Interviewer: A loop glutamate, surrounded by hydrogen bonds from a nanobody, marks this site on a bacterial VapC toxin family PIN domain ribonuclease.

The target sequence is: MTAVVDASAVMALMLGETGADTVAGIIRGSRMSAVNVSECCARGVERGASADAVLAILESYEITVVPFDLSYAIEAARLREPTRGQGASLGDRACLALARVQRLPMYTSDRRLADIDAGLAIDIRLIR

The starting nanobody is: QVQLQESGGGLVQPGGSLRLSCAASGFTFSDYIMSWVRQAPGEGREWVSDITRITGIKFYADSVKGRFTIARDNVKNTLYLLMDSLKSDDTAVYYCARQSGPIRVLALNGYDHWGQGTQVTVSS

Co-folded model of the target and the binder:
Amino acid sequence: MTAVVDASAVMALMLGETGADTVAGIIRGSRMSAVNVSECCARGVERGASADAVLAILESYEITVVPFDLSYAIEAARLREPTRGQGASLGDRACLALARVQRLPMYTSDRRLADIDAGLAIDIRLIR
Amino acid sequence: QVQLQESGGGLVQPGGSLRLSCAASGFTFSDYIMSWVRQAPGEGREWVSDITRITGIKFYADSVKGRFTIARDNVKNTLYLLMDSLKSDDTAVYYCARQSGPIRVLALNGYDHWGQGTQVTVSS
């Protein structure tokens, strides 16, 4: 089954955090917004890696990158009000927009996102 | 010099089958994600299928799921598309395409080389 992953889920796999086994079971062929790819690369850079080294790891996972184009940008903007209570960042809303538009489950470690209104019809799964 | 050459197209009746081949040369074929893209008369190009390089994960457009199968042979440097249960809507020129980077991107502008295409015509 094809899934969407955010940066927190991918970082859990990279760093061997709790939930890594769940992510390993779904990561190949999963989809990731280009915004969340940028977040992964930035977090790796903060830890002393290069962005290219992080990107090579993402390649080895065989993820699929989805460009963050105007249609996804507008969808992420529409998600601002429904997710205000959870403090969802642009990166969070980019991931939610991808999951909603493609009707795919989303994997995250962020418990705040699990409380998002079921009326948005996004299947959000915690990895831990 | 990168070359992609498609073959195996032709005229076929509805419900029929064809196997397309794409011979690749001038690059390390196994390092690339490979794709089939088609273009019907008077229309834009439409993505059909991808196959990844490491474990060979296969992706299909909804319009062809269950009818088409993509495969690669990294020894023969050849990409295949097995097309079953063909419909008139499948009539198009079919192109073999190489993705420009090592990570799969869902975008038609993500290809750096294209073959010249092979015509598939589904007609009674």
């Amino acid at each position: 089954m094809t899934a969407v992953v955010d940066a927190s889920a991918v970082m859990a796999l990279m760093l061997g955090e709790t939930g890594a086994d769940t992510v390993a079971g779904i990561i190949r062929g999963s989809r990731m917004s280009a915004v969340n790819v940028s977040e992964c690369c930035a977090r790796g850079v903060e830890r002393g890696a290069s962005a290219d080294a992080v990107l090579a790891i993402l390649e080895s996972y065989e993820i699929t990158v989805v460009p963050f184009d105007l249609s996804y940008a507008i969808e992420a903007a529409r998600l601002r009000e429904p997710t205000r209570g959870q403090g969802a960042s642009l990166g969070d809303r980019a991931c939610l927009a991808l999951a909603r538009v493609q009707r795919l489950p989303m994997y995250t470690s962020d418990r705040r996102l699990a409380d998002i209104d079921a009326g948005l019809a996004i299947d959000i799964r915690l990895i831990r | 010099q990168v070359q992609l050459q498609e073959s195996g197209g032709g005229l076929v009746q509805p419900g029929g089958s064809l196997r397309l081949s794409c011979a690749a040369s001038g690059f390390t074929f196994s390092d690339y994600i490979m794709s089939w893209v088609r273009q019907a008369p008077g229309e834009g190009r439409e993505w059909v299928s991808d196959i990844t390089r490491i474990t060979g994960i296969k992706f299909y457009a909804d319009s062809v799921k269950g009818r088409f199968t993509i495969a690669r042979d990294n020894v023969k440097n050849t990409l295949y598309l097995l097309m079953d249960s063909l419909k008139s809507d499948d009539t198009a020129v079919y192109y073999c395409a190489r993705q420009s980077g090592p990570i799969r991107v869902l975008a038609l502008n993500g290809y750096d080389h294209w073959g010249q295409g092979t015509q598939v015509t589904v007609s009674s």

Numbering each chain sequentially, without an antibody scheme, how do they meet?

Designer: That glutamate is the target's Glu62, held by the binder's CDR2 loop, while CDR3 pairs backbone to backbone with a target strand at Val65. Every structure and binding verdict here is computed, not measured.

Interviewer: What does Ile54Tyr do in CDR2?

Designer: It is predicted to bind worse than the start. Tyrosine keeps isoleucine's packing against target Ser60 and Glu62 and the backbone hydrogen bond to Glu62, and also reaches Glu59, so the contacts don't explain the decline.

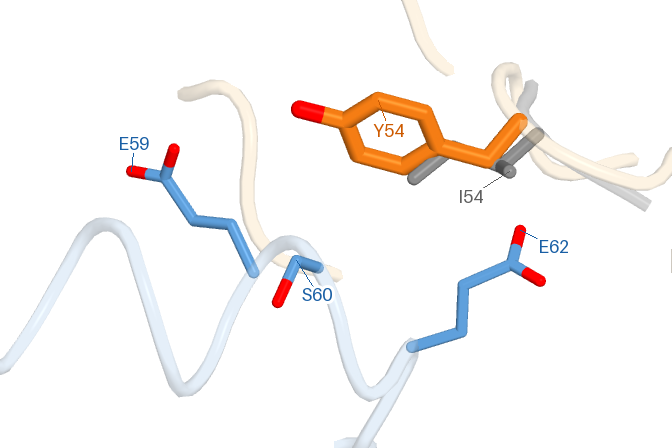
Ile54Tyr beside target Glu59, Ser60 and Glu62, with the old side chain gray, the new one orange and target residues blue. Only one of the repeated predictions is pictured each time, with dashes for its possible hydrogen bonds; the discussion ignores those that don't recur across predictions.

Interviewer: And Ile57Leu in CDR2 with Ala107Ser in CDR3?

Designer: This mutant outperforms the start in silico and becomes the current lead. Leucine stays against target Arg28 but leaves Glu62, while residue 107 only grazes target Pro67 either way. Neither change explains the gain, and neither edit can be credited alone.

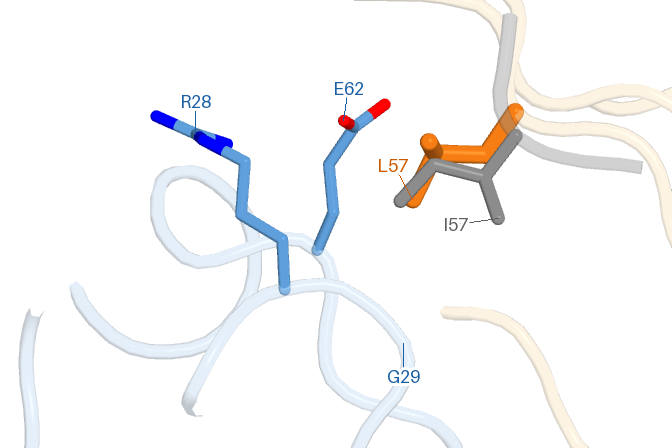
Ile57Leu beside target Arg28, Gly29 and Glu62.

Interviewer: What about Ile103Phe with Arg104Lys in CDR3?

Designer: The pair is expected to hurt badly. In the current lead, Ile103 nestles among target Leu58, Glu59, Ile63 and Val65, and Arg104 hydrogen-bonds to Thr64. The mutant cannot be placed reliably, so crowding by the aromatic ring is only a possibility.

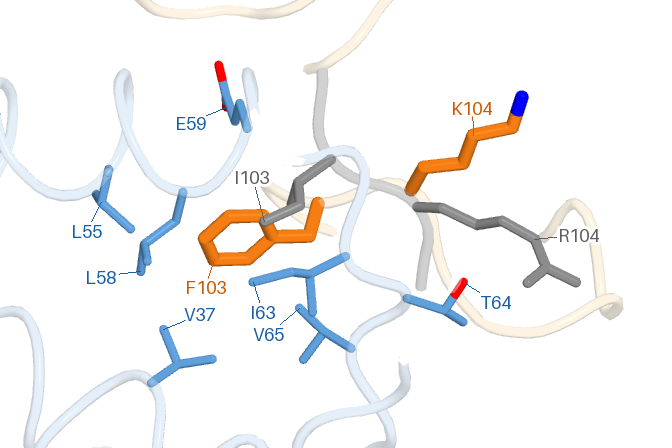
Ile103Phe and Arg104Lys with target residues including Leu58, Glu59, Ile63, Thr64 and Val65.

Interviewer: How does Leu106Ser fare in the same loop?

Designer: It underperforms the current lead in silico. The backbone bond to target Val65 survives, but leucine's packing against Arg31, Thr64 and Val66 disappears. Serine is probably too small and polar to cover that surface.

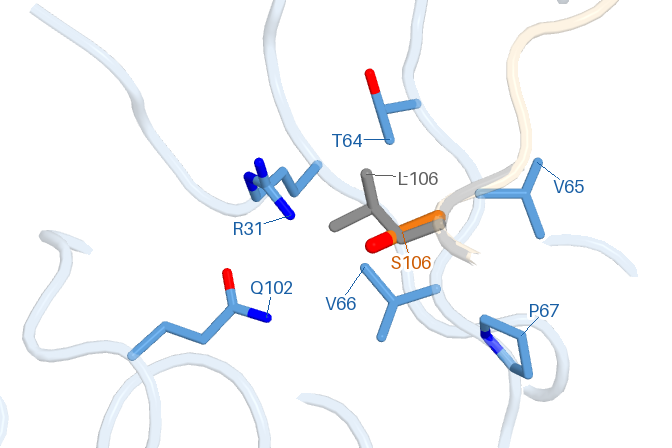
Leu106Ser with target residues including Arg31, Thr64, Val65 and Val66.

Interviewer: And Arg53Thr in CDR2?

Designer: That is expected to be a weaker binder. Arginine forms a salt bridge with Glu59 on a target helix, whereas the short, uncharged threonine merely brushes Glu62. Losing the charge pair is the likely cost.

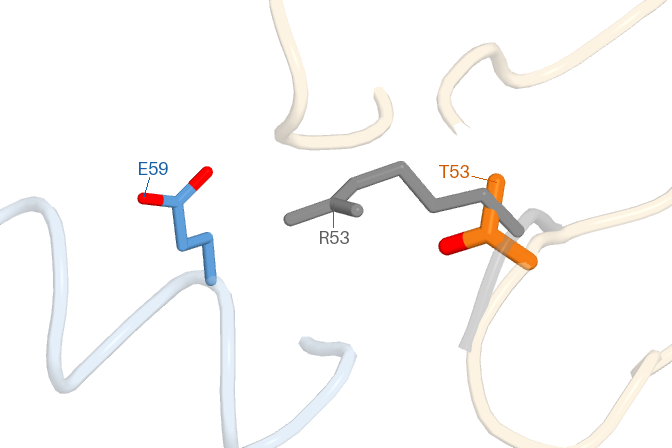
Arg53Thr beside target Glu59.

Interviewer: What happens with Ile54Lys?

Designer: It is predicted to be deleterious. Lysine hardly meets target Glu59 and gives up isoleucine's contacts with Ser60 and Glu62. The binder's Thr55 also loses its backbone hydrogen bond to Glu62. Its new bond to target Arg28, and new packing of binder Ser107 against Pro67, apparently don't compensate.

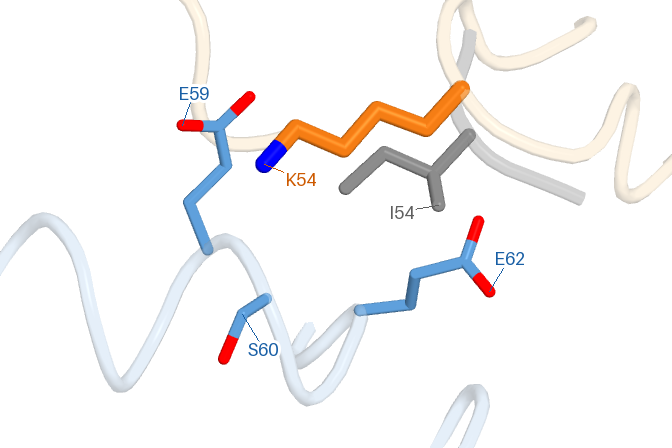
Ile54Lys beside target Glu59, Ser60 and Glu62.

Interviewer: What about Gly110Ala in CDR3?

Designer: It is expected to help, and joins the current lead. Neither residue makes lasting contact with the target. Alanine allows fewer backbone shapes than glycine and might steady the loop, but that is an inference.

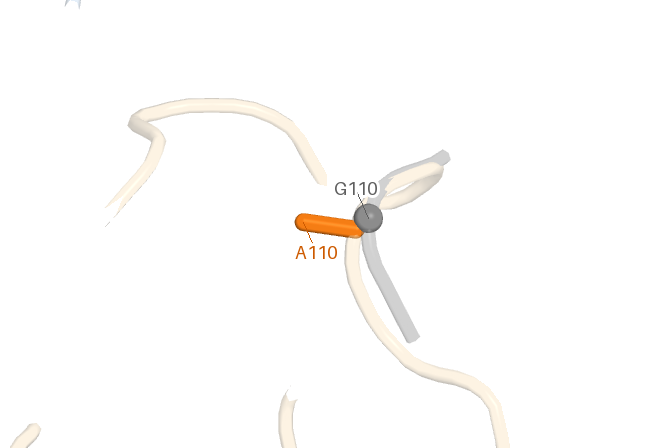
Gly110Ala, with no target residue close enough to draw.

Interviewer: And Pro102Arg with Ile103His, also in CDR3?

Designer: This mutant is predicted to bind far worse. Proline normally rests against target Glu59, beside isoleucine's largely hydrophobic patch. Polar histidine may suit that patch poorly, but there is no trustworthy model of the complex, and the edits can't be separated.

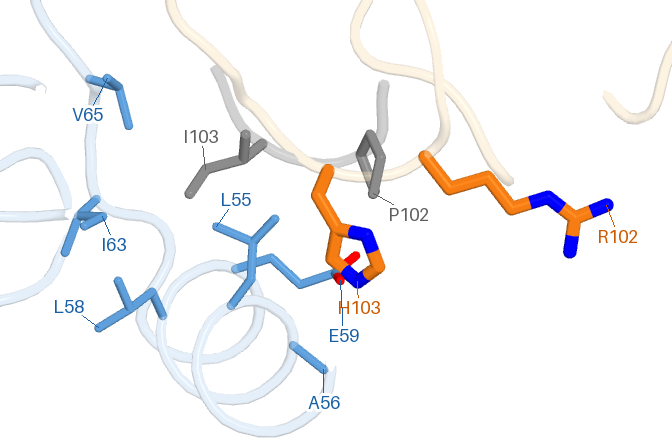
Pro102Arg and Ile103His laid onto the earlier design's pose, near target Leu58, Glu59, Ile63 and Val65.

Interviewer: What does Leu106Arg do?

Designer: It is predicted to be strongly deleterious. Arginine retains the backbone bond to target Val65 and packing against Arg31 and Thr64, but loses Val66 and brings its positive charge close to Arg31. Together with the serine mutant, this suggests the position needs uncharged, hydrophobic bulk.

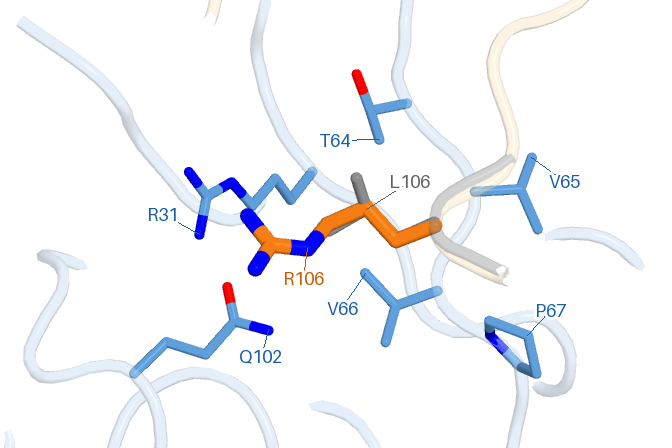
Leu106Arg with target residues including Arg31, Thr64, Val65 and Val66.

Interviewer: How about Arg104Phe?

Designer: In silico, it underperforms by a wide margin. Arginine lies against target Thr64, hydrogen-bonds to it and pairs its backbone with Val65. Phenylalanine's side chain cannot offer such a hydrogen bond, which may matter, though the mutant's placement is too uncertain to tell.

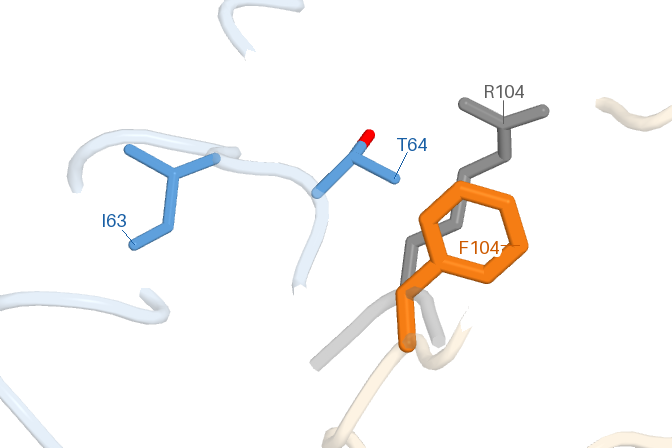
Arg104Phe laid onto the earlier design's pose, beside target Ile63 and Thr64.

Interviewer: And Pro102Lys?

Designer: It is predicted to bind better, so the current lead takes it on. Lysine rests against target Glu59, as proline does. A positive charge near that acid could help, as could a freer backbone, but no salt bridge appears.

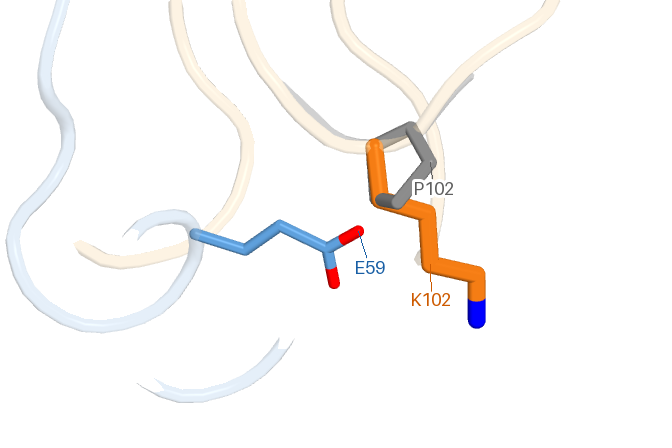
Pro102Lys beside target Glu59.

Interviewer: What about Ile54Val with Arg104Lys?

Designer: A much weaker binder is expected. The smaller valine holds target Glu62 but loses Ser60, and binder Thr55 comes away from Arg28. Lysine keeps arginine's packing and backbone pairing, but not the hydrogen bond to target Thr64. Both loops lose something, so either conservative edit could be responsible.

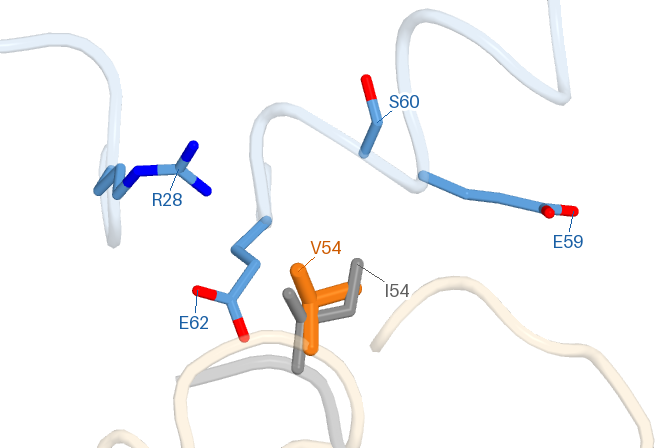
Ile54Val beside target Arg28, Glu59, Ser60 and Glu62.

Interviewer: How do Leu57Arg and Lys102Arg fare together?

Designer: They are expected to hurt considerably. Arg57 touches target Glu62 as well as Arg28, Arg102 stays against Glu59, and binder Ser107 settles against Pro67. However, binder Ile54 loses its packing and backbone hydrogen bond. That disturbance may be the cost, though neither edit is isolated.

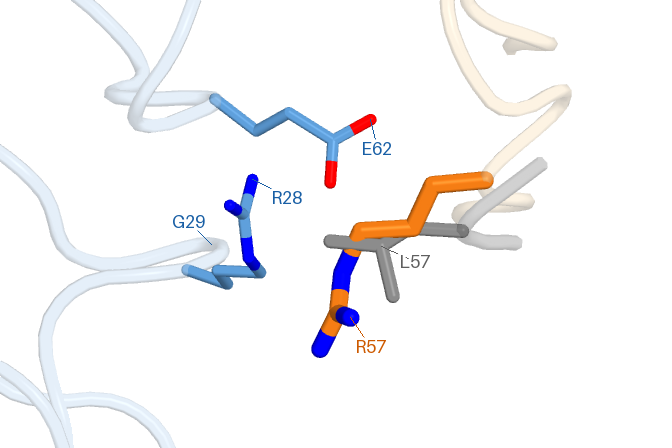
Leu57Arg beside target Arg28, Gly29 and Glu62.

Interviewer: And Phe59Pro in the binder's CDR2?

Designer: Predicted binding is far worse. The phenylalanine ring covers target Gly29, while proline makes no lasting contact, and binder Leu106 also loses target Thor64. Proline may distort the backbone in addition to removing the ring.

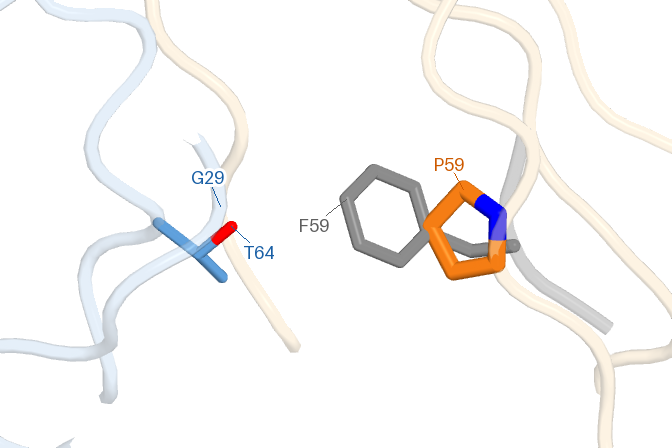
Phe59Pro with target Gly29 and Thr64.

Interviewer: What does Thr55Asn do?

Designer: It underperforms sharply in silico. Asparagine still touches and hydrogen-bonds to target Glu62, but lacks threonine's backbone bond to it and the packing against Arg28. Binder Ile54 trades its Ser60 and Glu62 contacts for Glu59. Despite added packing by binder Leu57 and Ser107, losing the backbone grip on Glu62 seems costly.

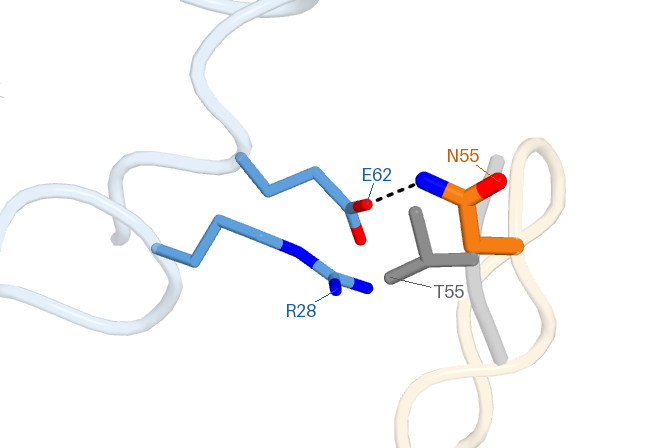
Thr55Asn beside target Arg28 and Glu62.

Interviewer: What about Ile54Tyr with Leu57Ile?

Designer: This is expected to be a far weaker binder than the current lead. Tyrosine again adds target Glu59, and isoleucine regains Glu62, with no contact lost. The contacts leave this unexplained, although the direction agrees with Ile54Tyr alone.

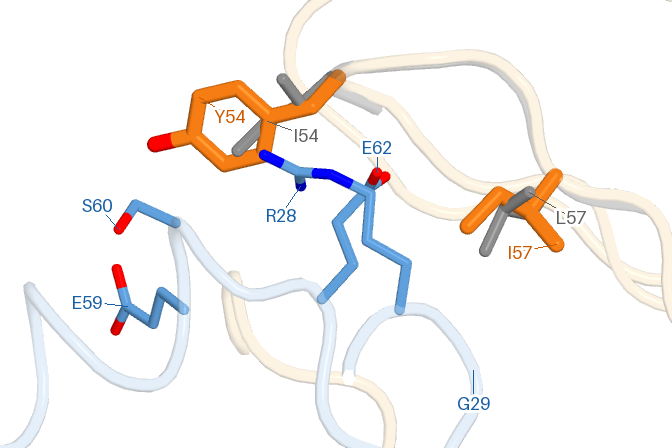
Ile54Tyr and Leu57Ile beside target Arg28, Gly29, Glu59, Ser60 and Glu62.

Interviewer: And Thr55Arg with Lys102Arg?

Designer: The combination is predicted to be highly deleterious. Arg55 loses threonine's hydrogen bonds to target Glu62 and sits near the like-charged Arg28. Binder Ile54 again leaves Ser60 and Glu62 for Glu59, while Arg102 keeps target Glu59 and Ser107 gains Pro67. Repulsion and lost hydrogen bonds are plausible causes, but Lys102Arg may contribute.

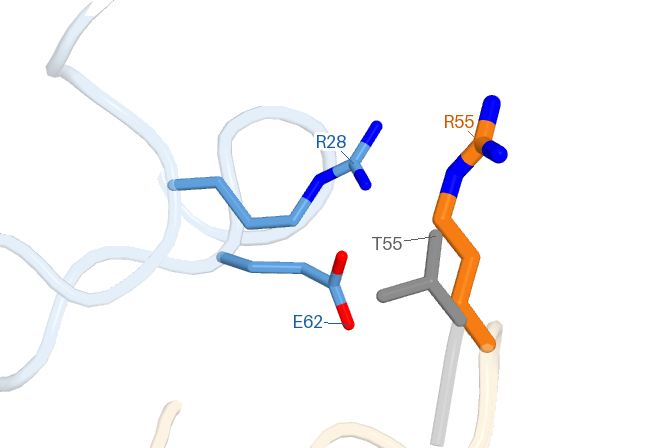
Thr55Arg beside target Arg28 and Glu62.

Interviewer: Which design ranks highest overall?

Designer: The one carrying Ile57Leu, Pro102Lys, Ala107Ser and Gly110Ala. It is predicted to bind far better than the start, with a confidently modelled interface.

Its sequence is: QVQLQESGGGLVQPGGSLRLSCAASGFTFSDYIMSWVRQAPGEGREWVSDITRITGLKFYADSVKGRFTIARDNVKNTLYLLMDSLKSDDTAVYYCARQSGKIRVLSLNAYDHWGQGTQVTVSS

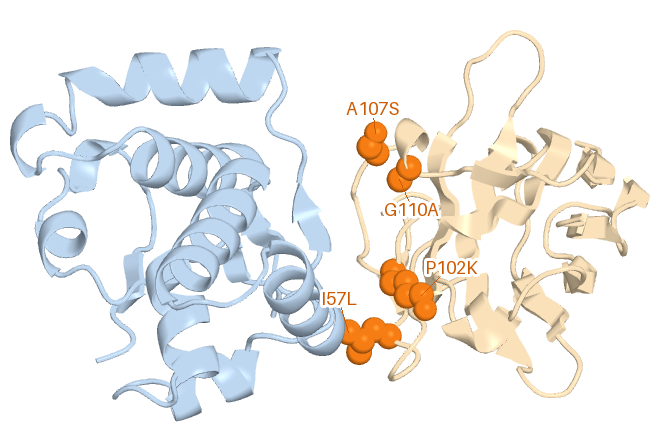
The whole final complex, with the target pale blue, the binder pale orange and side chains that differ from the start as orange spheres.

Interviewer: What does this target want from a binder?

Designer: The predictions favor a CDR2 that holds target Glu62 through the hydroxyls of Thr52 and Thr55 and the backbone of Ile54 and Thr55. Around that, they favor isoleucine's shape at 54, Arg53 paired with target Glu59, Leu57 against target Arg28, and the ring of Phe59 over target Gly29.

In CDR3, they favor backbone pairing with target Val65 through Arg104 and Leu106, with that arginine also bonding to Thr64. Aliphatic side chains at 103 and 106 supply packing, as does Val105 against target Pro67. Lysine is preferred to proline at 102, and alanine to glycine at 110.

They argue against positive charges beside target Arg28 or Arg31, a small polar residue at binder position 106, proline at binder position 59, and edits that loosen the hold on Glu62, even when they add contacts elsewhere.